Side-Chain Substitutions in a Minibinder for an SCP2 Domain

The starting design was a helical minibinder of 91 residues, modelled with its first two helices lying against an SCP2 domain-containing protein from Cytophagales.

Target sequence: MTINDYFEKLTTKINPSDLEGISTKINFDLKGKEMHLVVKDGTLTANEGLADEAEVSITAKEEDLLSIINGDTNPMMAMMMGKIKISNPAAMMKYAKLLGLM

Starting binder sequence: SEEEEERILTEEEIELAVEFAIFAGIRSARQLVETEDPDEEEMREQIANFFDFMFSGPQFNLSPEKRRRHHERVERRVIRAYRRAKRRKAQ

Backbone model:
């Protein structure tokens, strides 16, 4: 499974009511692949490239991010080892549950 | 770092960061019990290291008292999850 496959599943399975009132952009720099998510007007879309002025930026190898999502890698250790970097943990908390990352 | 964007976080933003640390800590504790299976002292040490890693930036501007309180909040919640995972593994 790729991160593209994961985001595609997320966009089809997310409950639109959970997106109500949310307007944000989240960048994913996957060290060779760049993506961003946009949440606006009750929709979630996955897009190529990095967005300007994203509220949260996540930097990780694709395989490491998927390992955290799948529950194979402990998030505390991944963050301390530099396998995942989150630019704004406070902002990330608002979206982590929505994105299925926690 | 300080060069990129340095503003002091609001109390609400700090609270969200603490909640994020709790969620990440709980998930990590559950995984650690199933892999390395640390004892409680080792688990507390990892929680302390993680807390220091997350909350060392100047934007948090925490007094020693508030820093201690937030550390205890995170530790209490993560240790509770650790203990539950240990009990489930033993059964």
């Amino acid at each position: 499974m790729t991160i593209n496959d994961y985001f595609e599943k997320l966009t089809t399975k997310i409950n639109p009511s959970d997106l109500e009132g949310i307007s944000t952009k989240i960048n994913f720099d996957l060290k060779g692949k760049e993506m961003h998510l946009v949440v606006k007007d009750g929709t979630l879309t996955a897009n190529e490239g990095l967005a300007d002025e994203a509220e949260v930026s996540i930097t990780a190898k694709e395989e490491d991010l998927l390992s955290i999502i799948n529950g194979d890698t402990n998030p505390m250790m991944a963050m301390m080892m530099g396998k995942i970097k989150i630019s704004n943990p406070a902002a990330m908390m608002k979206y982590a549950k929505l994105l299925g990352l926690m | 770092s300080e060069e990129e964007e340095e503003r002091i976080l609001t109390e609400e933003e700090i609270e969200l960061a603490v909640e994020f640390a709790i969620f990440a800590g709980i998930r990590s504790a559950r995984q650690l019990v199933e892999t390395e299976d640390p004892d409680e002292e080792e688990m507390r040490e990892q929680i302390a290291n993680f807390f220091d890693f997350m909350f060392s930036g100047p934007q948090f501007n925490l007094s020693p008292e508030k820093r201690r309180r937030h550390h205890e909040r995170v530790e209490r919640r993560v240790i509770r999850a650790y203990r539950r995972a240990k009990r489930r593994k033993a059964q």

On binder helix 1, Leu16, Glu19, Phe20 and Phe23 covered a largely nonpolar patch around target Pro89, Met93 and Met102. Farther along, Arg27, Ser28 and Gln31 made hydrogen bonds to the target's backbone and its Asn74. From helix 2, Phe50 and Phe53 met target Met79 and Met80, while binder Met54 rested on target Pro89. All structures and effects described here were predicted by computation, not measured.

1. Binder Phe20, which lay against target Met79, Ile86, Pro89, Met92, Met93 and Met102, was changed to Met. Predicted affinity decreased sharply, and the variant had no reliable placement on the target. Methionine is also hydrophobic, so the patch probably depends on the breadth and rigidity of the ring.

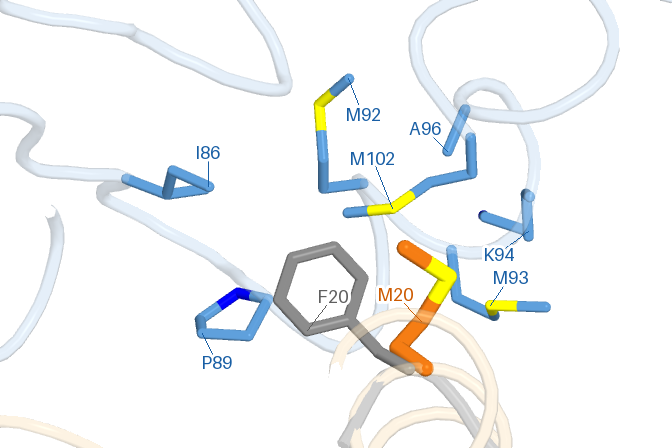
Phe20 to Met near target Ile86, Pro89 and Met93, with the old side chain gray, the new one orange and target residues blue. Dashes in these pictures mark polar contacts in a single prediction; some don't hold up in repeat predictions, and the text doesn't count them.

2. This variant combined Glu19 to Gln, Phe20 to Arg, Arg27 to Thr and Leu32 to Pro. The first two residues had shared target Met93, Arg27 had bonded to the target backbone, and Leu32 had touched target Asn74. The set was predicted to diminish binding greatly, and no convincing complex emerged. A charge in the nonpolar patch and a proline in helix 1 are both plausible causes.

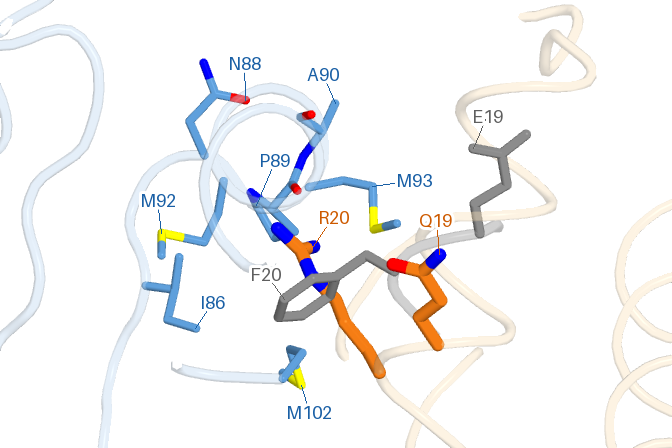
Phe20 to Arg and Glu19 to Gln near target Pro89, Met92 and Met93.

3. Helix 1 received Glu13 to Lys, Gly25 to Asn, Arg27 to Lys and Leu32 to Val. Arg27 had been the most engaged, bonding to the backbone of target Ile68, Ile69 and Leu101. Predicted affinity fell steeply, leaving the binding geometry uncertain. Lysine may bridge backbone carbonyls less well than arginine, although that substitution was not tested alone.

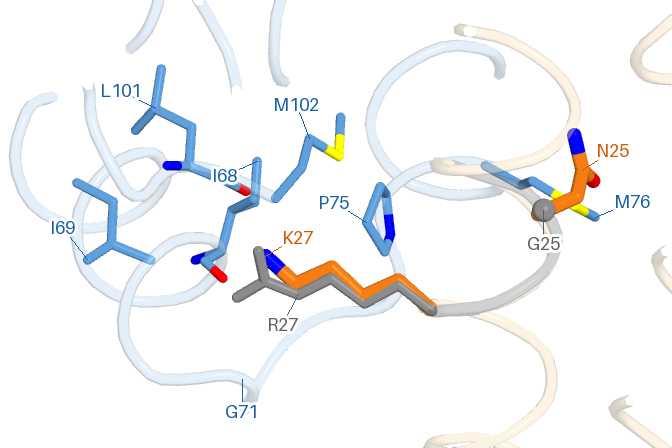
Arg27 to Lys and Gly25 to Asn near target Ile68, Ile69 and Met76.

4. Ala24 to Leu enlarged a helix 1 residue that had only grazed target Pro75, Met76 and Met102. Predicted affinity increased, and the variant became the incumbent, the design on which further substitutions were made. Leu24 settled against target Pro75, probably filling spare room. This apparently outweighed the loss of contact between binder Phe20 and target Met79, and between binder Phe23 and target Met93.

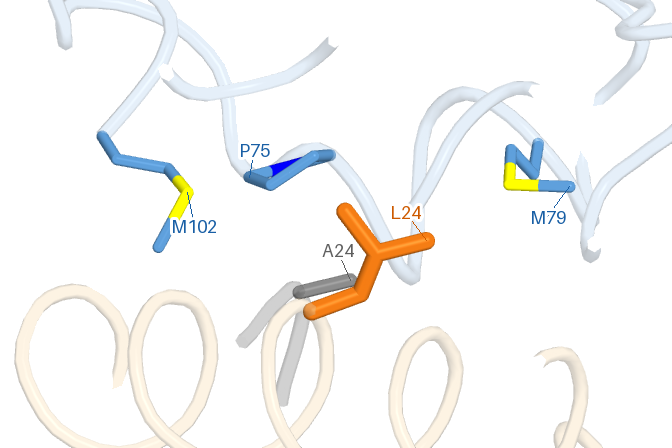
Ala24 to Leu beside target Pro75, Met79 and Met102.

5. On helix 2, Phe53 to Gly removed a ring that had covered target Met79 and Met80. Predicted affinity decreased. Glycine held no lasting contact and the binder shifted, gaining some contacts but losing Leu24's packing against target Pro75 and Arg27's bond to target Ile68. The ring probably helped to keep the binder seated.

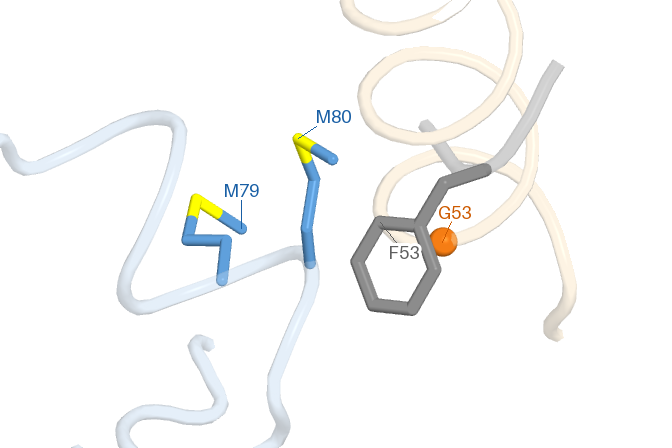
Phe53 to Gly beside target Met79 and Met80.

6. Binder Phe50, then resting on target Met76 and Met80, was changed to Arg. A large decrease in predicted affinity followed, with no dependable bound arrangement. These methionines likely offer a charged group little compensation for the water it must shed.

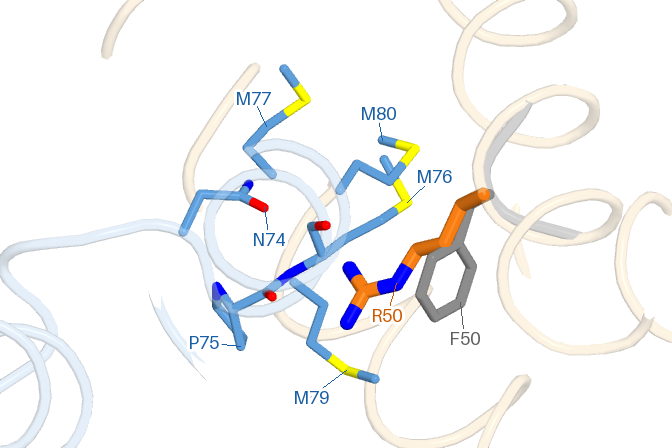
Phe50 to Arg near target Met76, Met79 and Met80.

7. Glu13 to Asn, Phe20 to Met, Phe23 to Asp and Leu32 to Pro were made together. Phe20 had occupied the patch around target Met92, and Phe23 had lain against target Leu101 and Met102. Modelled binding was much weaker, and the binder could not be placed with confidence. The methionine had already been costly alone, and aspartate facing nonpolar side chains may have added to the penalty.

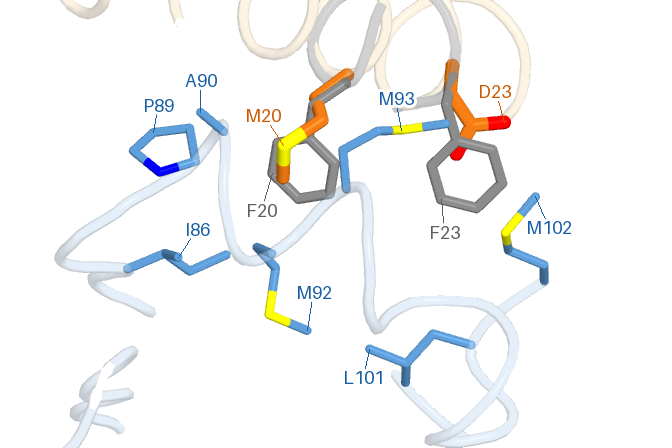
Phe20 to Met and Phe23 to Asp near target Met93, Leu101 and Met102.

8. The next variant carried Glu19 to Pro, Arg27 to Trp, Gln46 to Ser and Asn49 to Leu. Glu19 had touched target Met93, Arg27 had engaged target Ile68 and Pro75, and the helix 2 pair had skimmed target Met80. Predicted affinity dropped far below the incumbent's. No trustworthy complex was obtained, but proline may have distorted helix 1, and tryptophan cannot reproduce arginine's hydrogen bonding.

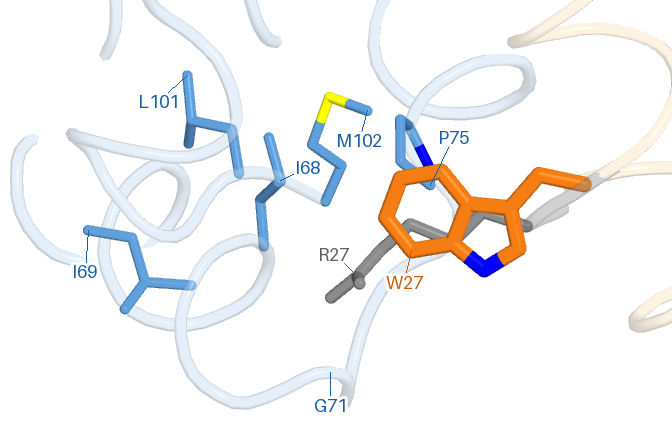
Arg27 to Trp near target Ile68, Pro75 and Leu101.

9. Ala17 to Ile accompanied Phe50 to Ile, Phe53 to Met and Met54 to Arg. The two rings had spanned target Met76, Met79 and Met80, while binder Ala17 and Met54 bordered target Pro89. The combination was predicted to diminish binding severely and gave no clear docking position. Removing both rings and adding a charge probably spoiled the hydrophobic face of helix 2.

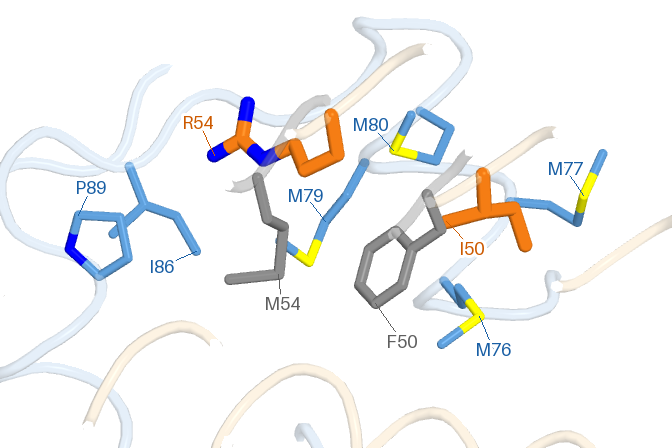
Phe50 to Ile and Met54 to Arg near target Met76, Met80 and Pro89.

10. Gln31, a helix 1 residue hydrogen-bonded to the backbone of target Gly71, was changed to Leu. Predicted affinity increased greatly, making this the new incumbent. Leu31 gave up the bond and lay against target Thr73 and Asn74. An exposed hydrogen bond competes with water, so covering the carbon atoms of this polar loop may have been worth more.

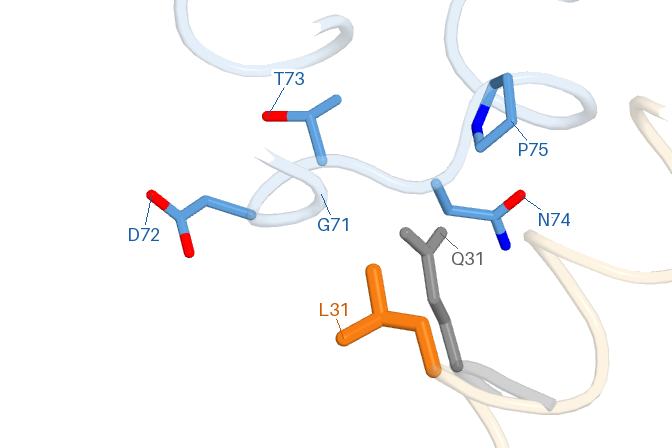
Gln31 to Leu beside target Gly71, Thr73 and Asn74.

11. Leu16 to Gln altered a helix 1 residue that had touched target Ala90, Met93 and Lys94. The substitution was predicted to diminish binding. Of those partners Gln16 kept only Ala90, and binder Arg27 lost its bond to target Ile68. An amide is presumably a poorer match for methionine and the hydrocarbon stem of lysine.

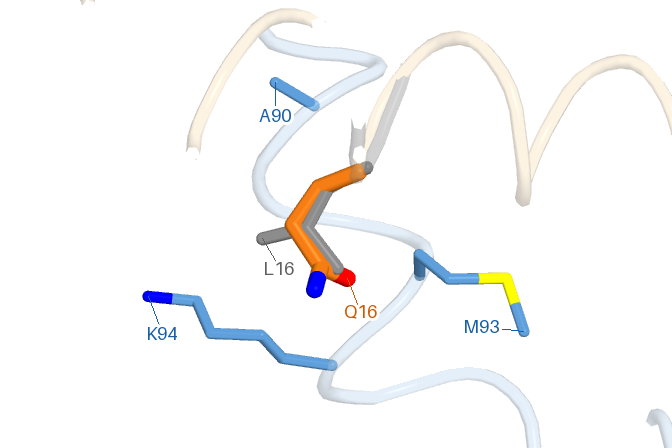
Leu16 to Gln beside target Ala90, Met93 and Lys94.

12. Phe23 to Arg, Ser28 to Thr, Gln46 to Met and Arg84 to Glu came next. Phe23 had covered target Leu101 and Met102, and Ser28 had bonded to target Asn74 and the Met76 backbone. The other two had made little or no contact. Expected affinity decreased markedly, with no well-defined complex. Charge at position 23 or crowding by threonine's extra methyl group could be responsible.

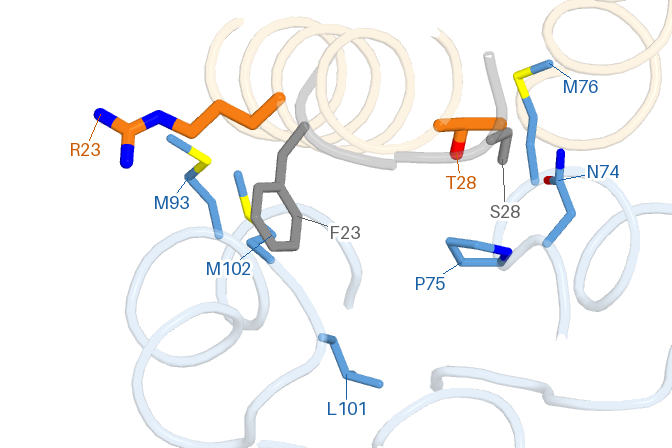
Ser28 to Thr and Phe23 to Arg near target Asn74, Met76 and Met102.

13. Helix 1 took Leu16 to Thr, Ala17 to Gly, Phe20 to Ile and Arg27 to Ile. The first three had faced the target helix bearing Pro89 and Met93, and Arg27 had bonded to the target backbone. The predicted loss of affinity was large, and the binder's position was unresolved. Besides changing those contacts, glycine and beta-branched residues may have weakened the helix.

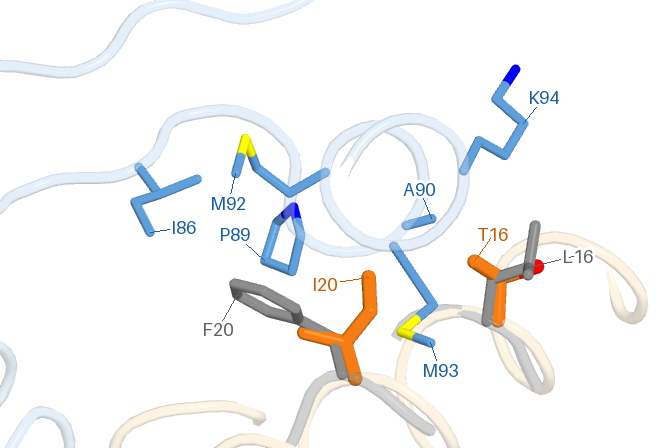
Phe20 to Ile and Leu16 to Thr near target Pro89, Met93 and Lys94.

14. Phe50 to Ile was made alone, replacing the ring that contacted target Met76, Met79 and Met80. Predicted affinity decreased sharply. Ile50 still reached target Met76 and Met80 but lost Met79. Together with the arginine result, this suggests that the site favors a broad aromatic ring, a common partner for methionine sulfur.

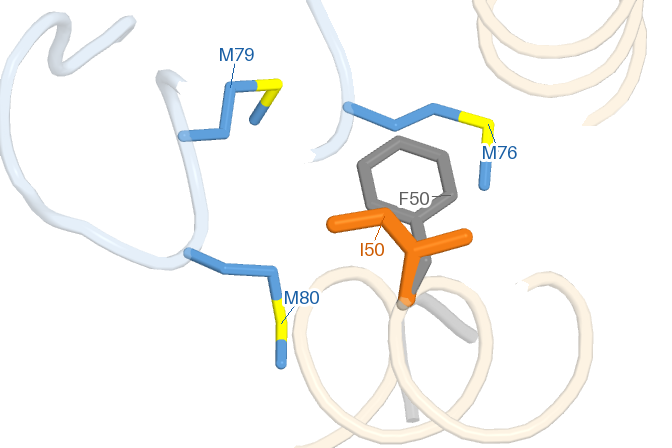
Phe50 to Ile beside target Met76, Met79 and Met80.

15. Binder Leu31, lying against target Thr73 and Asn74, was changed to Phe. Predicted affinity was essentially unchanged, and the incumbent stayed. The ring kept both partners and also reached target Asp72, suggesting that leucine already covered the useful part of the loop.

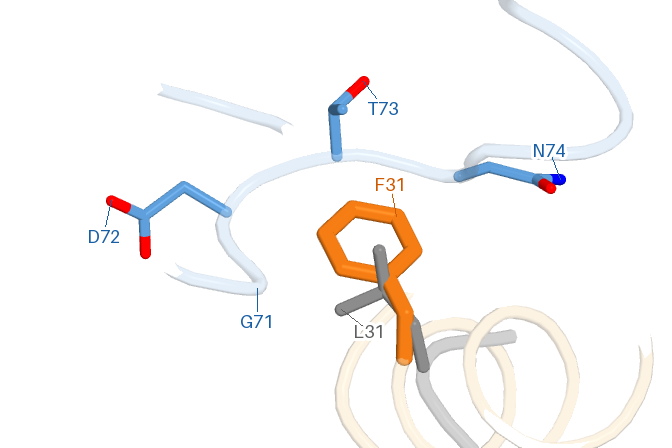
Leu31 to Phe beside target Asp72, Thr73 and Asn74.

16. This variant joined Glu13 to Ile, Leu16 to Trp, Leu32 to Thr and Met43 to Phe. Glu13 and Leu16 had shared target Ala90, while binder Leu32 and Met43 had brushed target Asn74 and Met76, respectively. Binding was predicted to be far weaker. Ile13 and Trp16 kept the old partners and Thr32 bonded to target Asn74, but binder Ser28 lost target Pro75 and binder Phe50 lost target Met79. Added bulk may have disturbed the fit, though the contacts hardly explain so large a decrease.

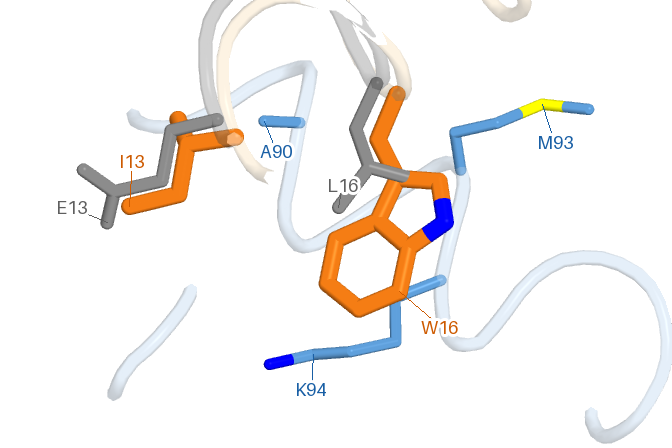
Leu16 to Trp and Glu13 to Ile beside target Ala90, Met93 and Lys94.

17. Pro38 to Thr and Phe60 to Tyr, in loops without steady target contact, were combined with Gln46 to Glu and Asn49 to Ala on helix 2. Gln46 had lightly touched target Asn74, Met76 and Met77, and Asn49 had grazed target Met80. The set was predicted to boost binding, and all four substitutions passed into the incumbent. Glu46 bonded to target Asn74 and pressed against target Met76, while Tyr60 just reached target Pro89. A carboxylate accepting a hydrogen bond from the amide is a plausible reason, but no variant isolated it.

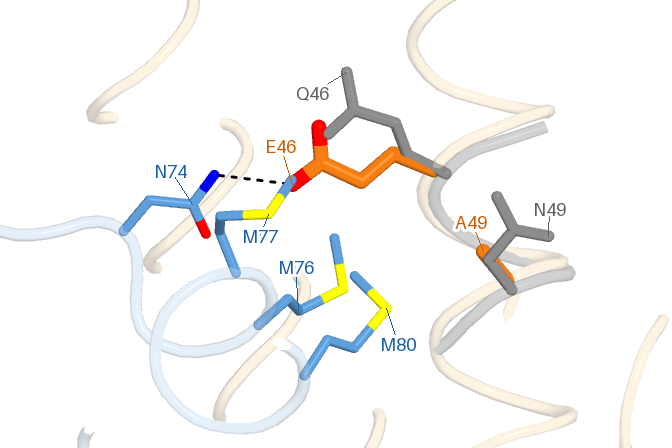
Gln46 to Glu and Asn49 to Ala beside target Asn74, Met76 and Met80.

18. Arg7 to Glu, Glu19 to Arg, Phe23 to Arg and Gly25 to Ala were introduced together. Glu19 had touched target Met93 and Phe23 had covered target Leu101 and Met102, with the others making little or no contact. Predicted affinity decreased. Both new arginines met target Met93, but Arg23 missed target Leu101. Despite some gains elsewhere, binder Glu46 lost its hold on target Asn74 and Met76, and binder Leu16 left target Lys94. The added charges may have nudged the binder out of register.

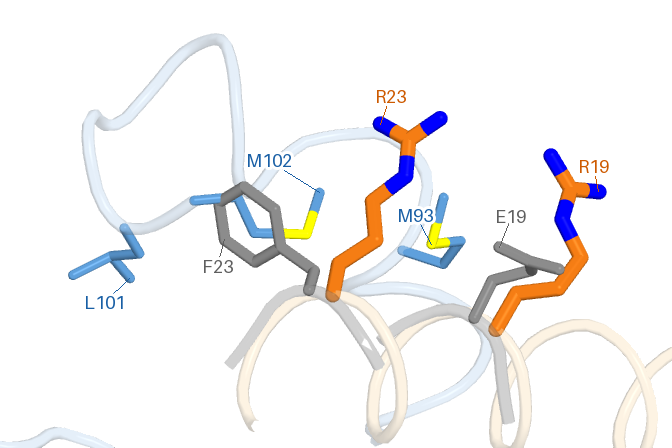
Phe23 to Arg and Glu19 to Arg beside target Met93, Leu101 and Met102.

The best design was variant 17, carrying Ala24 to Leu, Gln31 to Leu, Pro38 to Thr, Gln46 to Glu, Asn49 to Ala and Phe60 to Tyr. Its interface was modelled with confidence, and its predicted affinity was far above that of the starting design.

Final binder sequence: SEEEEERILTEEEIELAVEFAIFLGIRSARLLVETEDTDEEEMREEIAAFFDFMFSGPQYNLSPEKRRRHHERVERRVIRAYRRAKRRKAQ

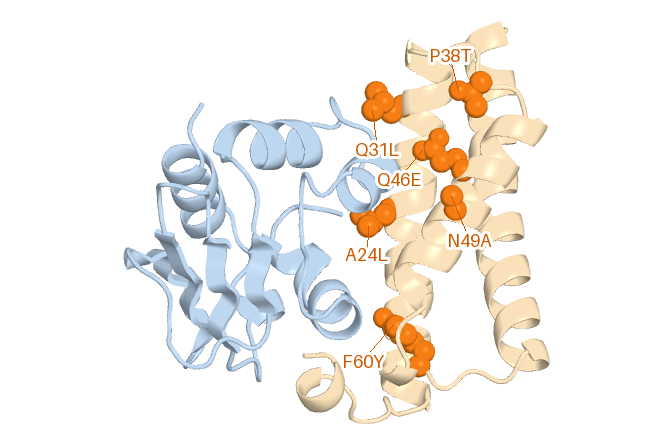
The final complex, with the target pale blue, the binder pale orange and side chains that differ from the start as orange spheres.

For this methionine-rich target, the predictions favor aromatic rings at binder positions 20, 50 and 53. At 20 and 50, even the nonpolar replacements tried were very costly. They also favor leucine at 16, leucine at 24 against target Pro75, and leucine or phenylalanine at 31 over target Thr73 and Asn74. With less certainty, because these positions changed only in groups, they support binder Phe23 beside target Leu101 and Met102, Arg27 toward the target backbone, and Ser28 and Glu46 as hydrogen-bond partners for target Asn74. They argue against removing the central rings or placing polar or charged groups on the nonpolar patches and, more tentatively, against proline in helix 1.